Biochemist: Which surface does this minibinder cover on the short chain dehydrogenase/reductase dpmpG from leotiomyceta?

The target sequence is: MSASSTEATNLAGKTCLITGGAGGLGRALAAAFLRAGANVAICDLNEERLKQASAELSGTGAGSLLAANADVADPAAAQQLFDRITAKFRTVDVLVNNAAIMDRFDPVADLDHELWDRVISVNLAGPFIFSKLALRVMLQQPKPDGCILNIASGAAKGGWLAGRCDLGLARICRG

The 64-residue starting binder is: DPMAKYTENPELRDAMARARDIIRTYDDGSEEDQEALLDVLVEIISLIFKLSDDGATLVLIVTP

Folding the sequences together gives this model.
Amino acid sequence: MSASSTEATNLAGKTCLITGGAGGLGRALAAAFLRAGANVAICDLNEERLKQASAELSGTGAGSLLAANADVADPAAAQQLFDRITAKFRTVDVLVNNAAIMDRFDPVADLDHELWDRVISVNLAGPFIFSKLALRVMLQQPKPDGCILNIASGAAKGGWLAGRCDLGLARICRG
Amino acid sequence: DPMAKYTENPELRDAMARARDIIRTYDDGSEEDQEALLDVLVEIISLIFKLSDDGATLVLIVTP
């Protein structure tokens, strides 16, 4: 099937969770998943941006949207979010780890310890927390197939895609 | 090779190549480049689910 075939891009019945989904790349990706027929959950710390994203994404595609204010670095908030998603959509099939802070160039010498700790908690611990929860849900589903998309930051030197990104595929064993 | 059904599938290989081409020439200010990349990423994920029949979880990484 060619790349232009709508048959190749159909995620009806799938549920996609996008961290940092209220703005930028995350909001655009949420729209793309909705256009493919998926149900989409987005989470973000910015409540105003979440309201804007919900309004903009409303009516995009056949799937439903769940928007939640959640800090990806907070395991309890993450668990509560996964519980809400499975209650509403039954499954989690795709996790997009997109939330990040300090995507722009910022000299390390100017960082205080509190800011550094926050960067590590969001950019490193957040993806771990969410990936662990997503895998637990996926493994318990009747059809445990899943996908995790990690958006790695290359933004420190002028934008996330300034020729510094590549694309890789890896398999996680079920056992 | 449990990855062979993914890495050797012509449609997935083509979609991955198209995504890499978009990434290589990506203009951060271009809505067209962003939309094209995100549409291909969603296509790749859709193809992964079509090929997956053994309960595997696949990780897709967009890296520098």

Structural biologist: It covers a largely hydrophobic face of helices and strands. The binder's final strand pairs between two target strands, around Ile148 and Ala170, while its third helix lies against target residues including Leu25, Phe33 and Val94. All structures and outcomes here are computed predictions, and none has been confirmed by experiment.

Biochemist: Binder Ser52, in the loop before the strand, hydrogen-bonds to target Asp145. Assume S52N is introduced. Is binding predicted to drop?

Structural biologist: No, it's predicted to rise sharply, and this variant becomes the reference, the design that substitutions are made in and compared with. Asn52 rests against Asp145 without the hydrogen bond, and binder Asp54 no longer sits close to that negative charge. Relief of the repulsion may explain the gain.

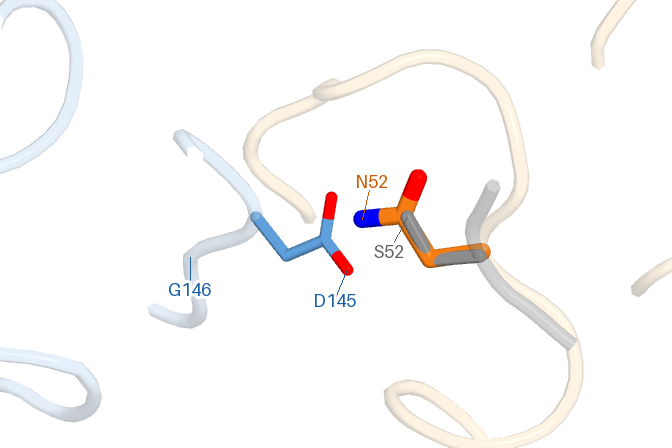
S52N beside target Asp145 and Gly146, with the old side chain gray, the new one orange and target residues blue. Here and below, any dashes link polar atoms that lie close in one sampled model; the text goes by what most predictions agree on, which may be fewer bonds.

Biochemist: Binder Leu58, in the strand, lies against target Leu169 and Arg171. Would L58F likely compromise the binder's hold?

Structural biologist: Yes, the predicted hold weakens. Phenylalanine keeps those neighbors and the backbone pairing, but binder Pro2, Met3 and Thr57 each lose a contact while others form elsewhere. The ring may be too bulky to fit without shifting its surroundings.

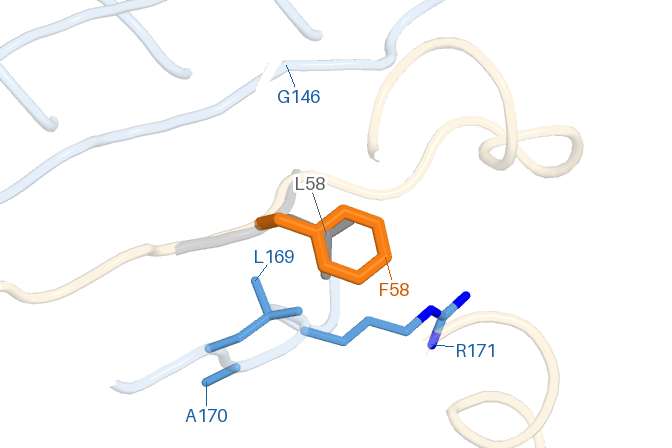
L58F with target Gly146, Leu169, Ala170 and Arg171.

Biochemist: Binder Asp28, in a loop, touches target Gly158. Which direction does binding move with D28L?

Structural biologist: Nowhere; predicted binding stays flat. Leucine leaves Gly158 and only grazes target Ala156, so it apparently finds little hydrophobic surface to cover.

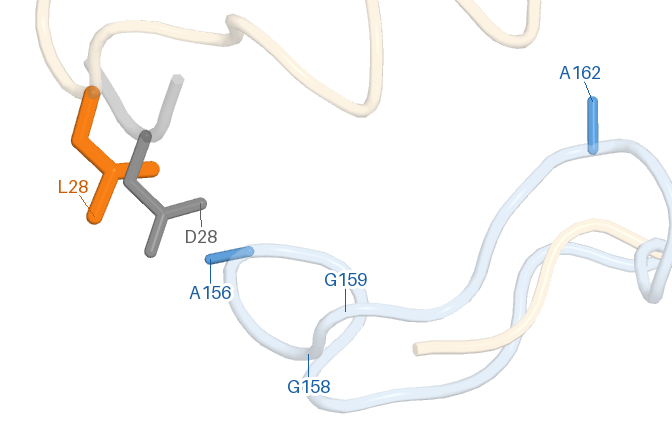
D28L near target Ala156, Gly158, Gly159 and Ala162.

Biochemist: Back at binder Leu58, beside target Leu169 and Arg171, does L58Y make a better or a worse binder?

Structural biologist: A worse one, by prediction. Tyrosine retains the leucine's contacts, but binder Gly55 loses its backbone hydrogen bond to target Asp145. Both aromatic rings fall short, suggesting that this site suits a smaller, aliphatic side chain.

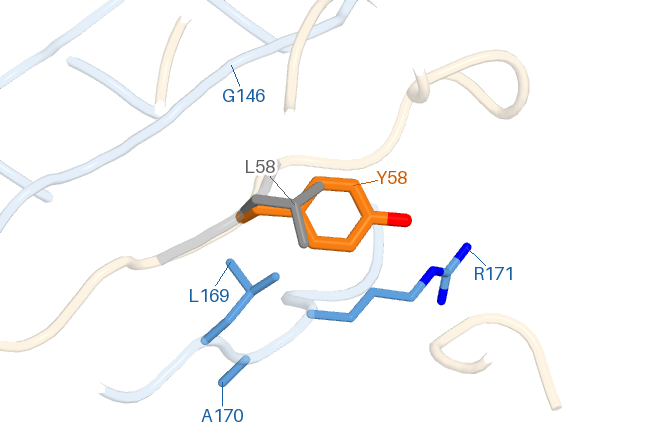
L58Y with target Gly146, Leu169, Ala170 and Arg171.

Biochemist: Next door in the binder's strand, Thr57 nestles among target Leu135, Gly146, Ile148 and Ile172. Would you expect T57S to help engagement?

Structural biologist: No, it's expected to hinder it. Serine makes backbone hydrogen bonds with target Ile172 and Cys173, but the packing disappears. Threonine's extra methyl group probably fills a hydrophobic space that serine cannot.

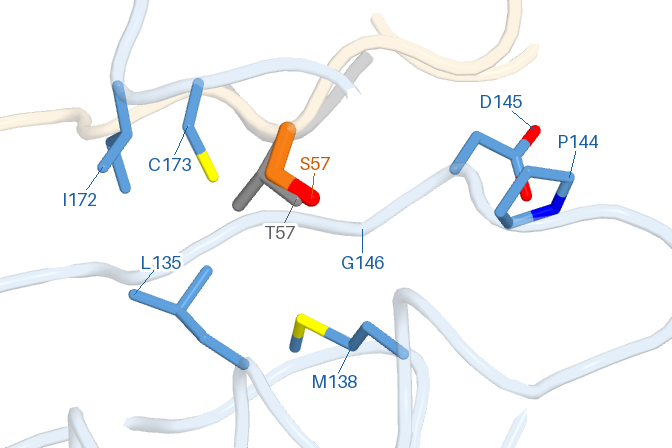
T57S amid target Leu135, Gly146, Ile172 and Cys173.

Biochemist: Binder Ala56, just before the strand, pairs its backbone with target Gly146 and touches target Arg171. Does A56L improve affinity?

Structural biologist: No, predicted affinity drops steeply. Leucine reaches target Met138, Leu139 and Asp145, and its backbone bond switches from Gly146 to target Ile172. The larger side chain seems to displace the entry to the strand, at a cost the added packing doesn't repay.

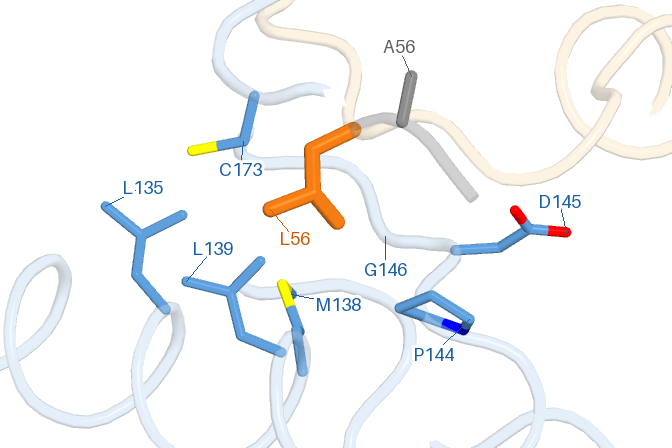
A56L with target Met138, Leu139, Asp145 and Gly146.

Biochemist: Assume D28R replaces the binder's aspartate next to target Gly158. Is binding predicted to drop?

Structural biologist: No, it's predicted to stay level. Arginine finds no lasting partner. With negative, hydrophobic and positive side chains all comparable, this position probably contributes little.

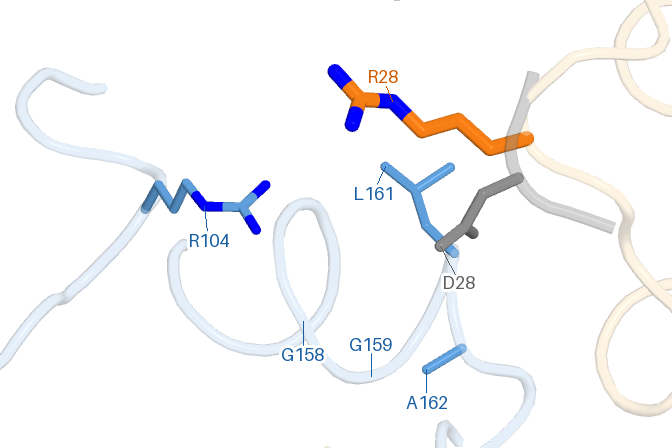
D28R near target Arg104, Gly158, Gly159 and Leu161.

Biochemist: Ile61 in the binder's strand pairs with target Gly168 through the backbone. Would I61L likely compromise the hold?

Structural biologist: Unlikely; the modelled hold stays about the same. Leucine preserves the pairing and adds a contact with target Asn150, though a hydrocarbon presumably gains little against that polar residue.

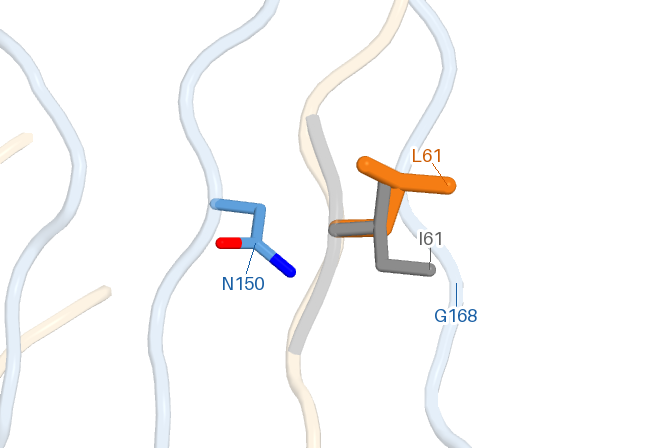
I61L beside target Asn150 and Gly168.

Biochemist: Phe49, on the binder's third helix, sits among target Lys14, Asp93, Val94, Asp145, Gly146 and Cys147. Which way does binding move with F49T?

Structural biologist: Far downward, in the prediction. Threonine merely brushes target Leu11 and Lys14. The ring likely anchors the helix by filling a broad pocket that a short side chain leaves empty.

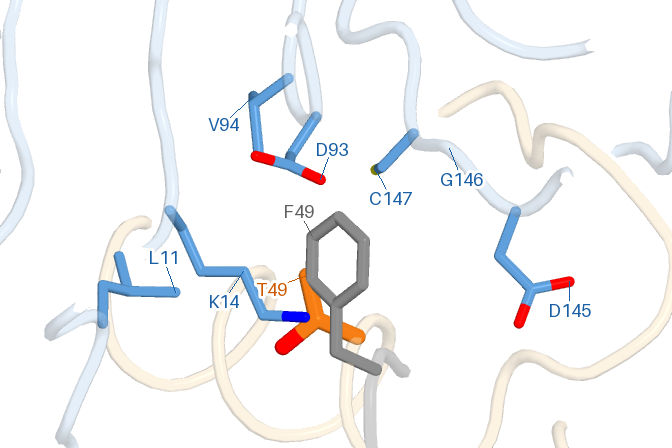
F49T among target Leu11, Lys14, Asp93, Val94 and Cys147.

Biochemist: The binder's loop residue Asp54 forms a salt bridge with target Arg171. Does D54L give a better or a worse binder?

Structural biologist: A much worse binder is predicted. Leucine makes only glancing contact with target Pro144 and Arg171, and the binder's third helix loses some contacts too. Losing the charge pair, with little burial in exchange, is the likely cause.

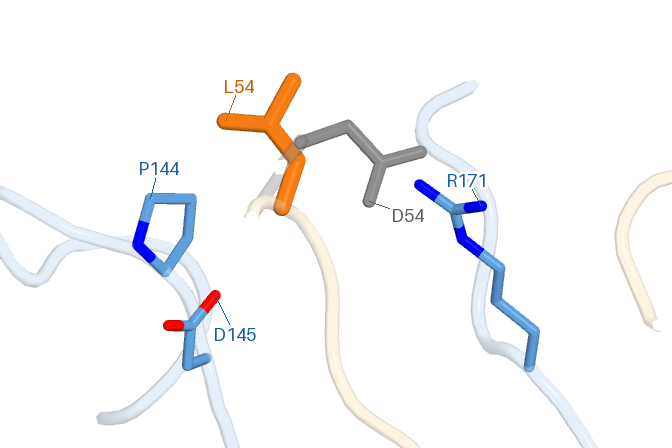
D54L with target Pro144, Asp145 and Arg171.

Biochemist: Met16, on the binder's second helix, leans on target Leu167. Would you expect M16S to help the binder engage?

Structural biologist: No, computed engagement suffers badly. Serine hardly reaches Leu167, and binder Arg20 loses its hydrogen bond to that residue's backbone. Methionine's long, nonpolar side chain probably seats this helix against the target strand.

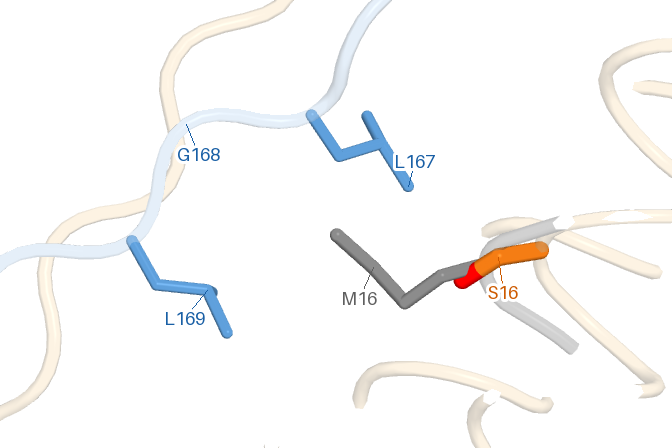
M16S beside target Leu167, Gly168 and Leu169.

Biochemist: Asp39, on the binder's third helix, makes a salt bridge with target Arg35. Does D39I improve affinity?

Structural biologist: No, predicted affinity is steady. The bridge goes, and isoleucine makes no stable contact in its place. This charge pair may be worth little because water competes for it, as often happens at the rim of an interface.

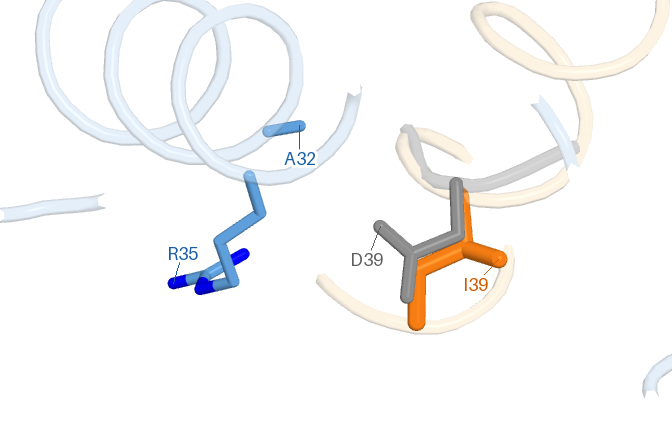
D39I near target Ala32 and Arg35.

Biochemist: One turn along, binder Glu43 just skims target Thr9. Assuming E43D, is binding predicted to drop?

Structural biologist: No, it's predicted to hold level. The shorter aspartate has no persistent target contact, and binder Ser46 also slips off Thr9, which suggests that these light touches matter little.

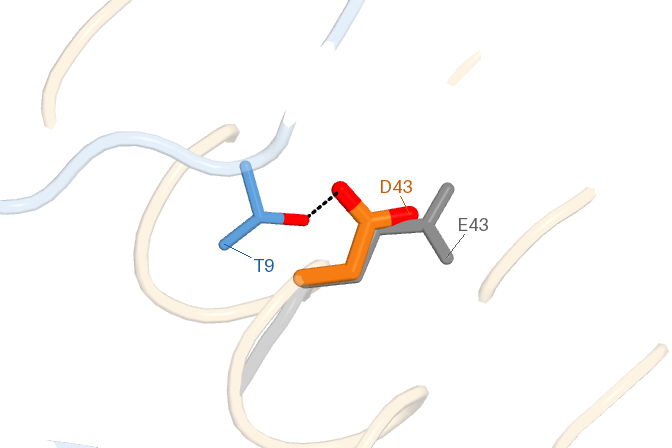
E43D near target Thr9.

Biochemist: Val62, late in the binder's strand, makes backbone hydrogen bonds with target Asn150 and Ala152. Would V62A likely loosen the hold?

Structural biologist: Unlikely; the predicted hold is much the same. Alanine keeps that pairing, and binder Thr63 now meets Ala152. The backbone appears to do the work here.

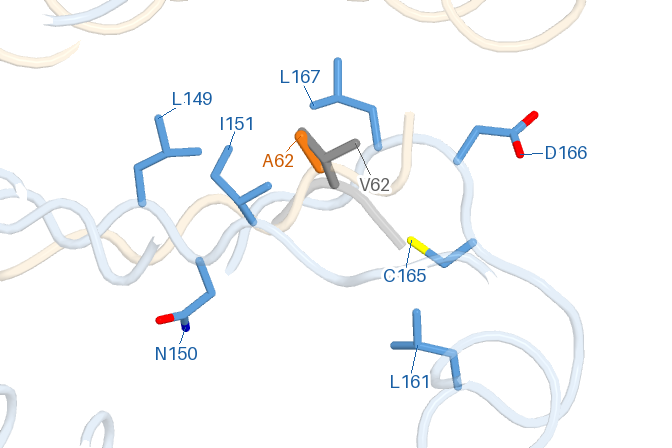
V62A with target Leu149, Asn150, Ile151 and Leu167.

Biochemist: Ile23, on the binder's second helix, rests on target Cys165 and shares a backbone bond with target Gly163. Which direction does binding take with I23S?

Structural biologist: Neither; computed binding stays flat. Serine only grazes target Trp160, Leu161 and Gly163, and binder Arg20 loses its polar links to target Asp166 and Leu167. Binder Glu35 gains a contact with target Arg35, but the contacts don't readily explain why the losses are tolerated.

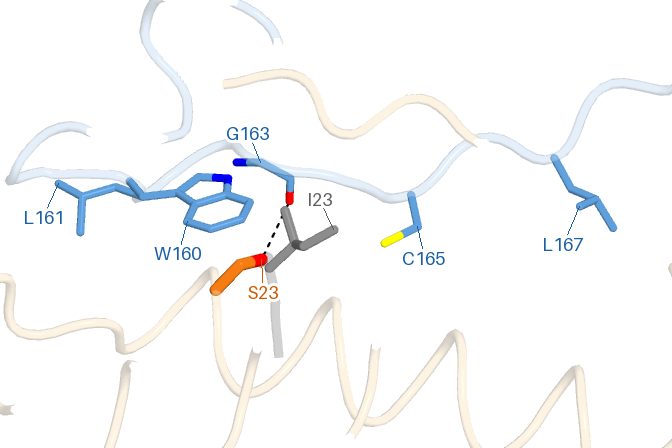
I23S near target Trp160, Leu161, Gly163 and Cys165.

Biochemist: Returning to binder Asp39 and its bridge to target Arg35, does D39L make the binder better or worse?

Structural biologist: Neither; it's predicted to stay comparable. Like isoleucine, leucine gives up the bridge and settles on nothing else, again implying that the pair is dispensable. The reference still carries only S52N.

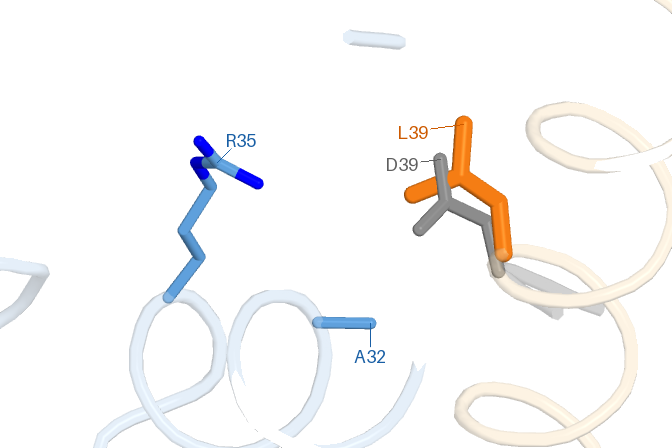
D39L near target Ala32 and Arg35.

Biochemist: At binder Ile61, whose backbone pairs with target Gly168, would you expect I61N to help engagement?

Structural biologist: Yes, it's predicted to help, and this variant becomes the reference. Asparagine keeps the pairing and hydrogen-bonds to target Asn150, while binder Lys50 gains a bond to the backbone of target Ala8. Since leucine touches Asn150 without benefit, the amide's polar match is the likely advantage.

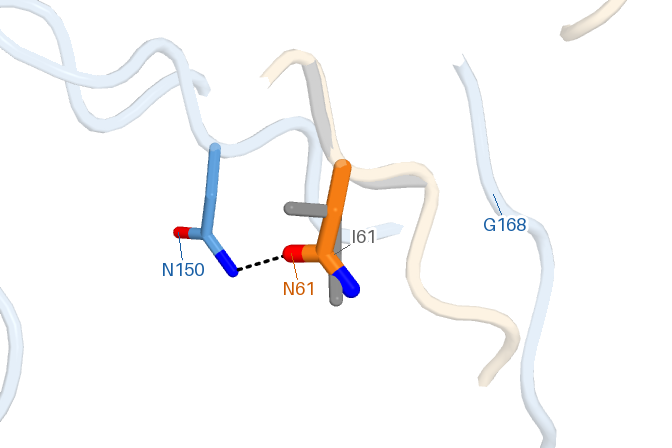
I61N beside target Asn150 and Gly168.

Biochemist: Which variant ranks highest overall?

Structural biologist: S52N+I61N, which has a confidently modelled interface and is predicted to bind far better than the starting design.

Its sequence is: DPMAKYTENPELRDAMARARDIIRTYDDGSEEDQEALLDVLVEIISLIFKLNDDGATLVLNVTP

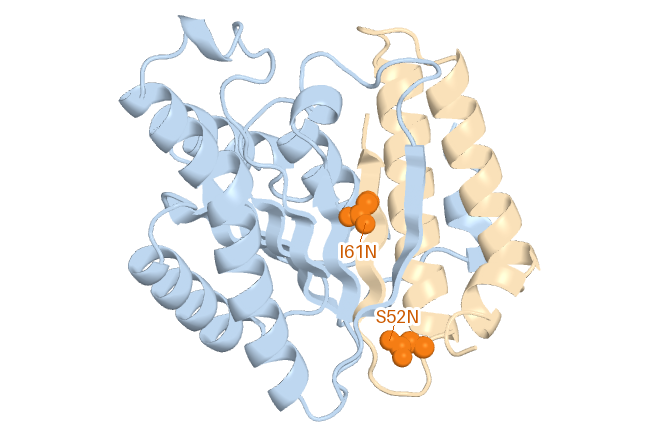
The whole complex, with the target pale blue, the binder pale orange and the S52N+I61N side chains as orange spheres.

Biochemist: So what does this target want from a binder?

Structural biologist: The predictions favor a binder strand, from Thr57 to Thr63, that pairs its backbone with the target on both sides. Fit around its entrance is exacting: a small alanine at 56, threonine with its methyl group at 57, and leucine at 58. Farther along, position 61 benefits from an amide that can hydrogen-bond to target Asn150.

On the binder's helices, they favor a large aromatic side chain at 49 for the pocket around target Val94, and a long hydrophobic one at 16 against target Leu167. In the binder's loop, they favor asparagine at 52 beside target Asp145 and a negative charge at 54 facing target Arg171.

Binder positions 23, 28, 39, 43 and 62 tolerate the substitutions considered, without predicted gain. The changes to avoid, by these predictions, are added bulk at 56, aromatic rings at 58, smaller polar side chains at 16, 49 or 57, and a hydrophobic replacement for the charge at 54.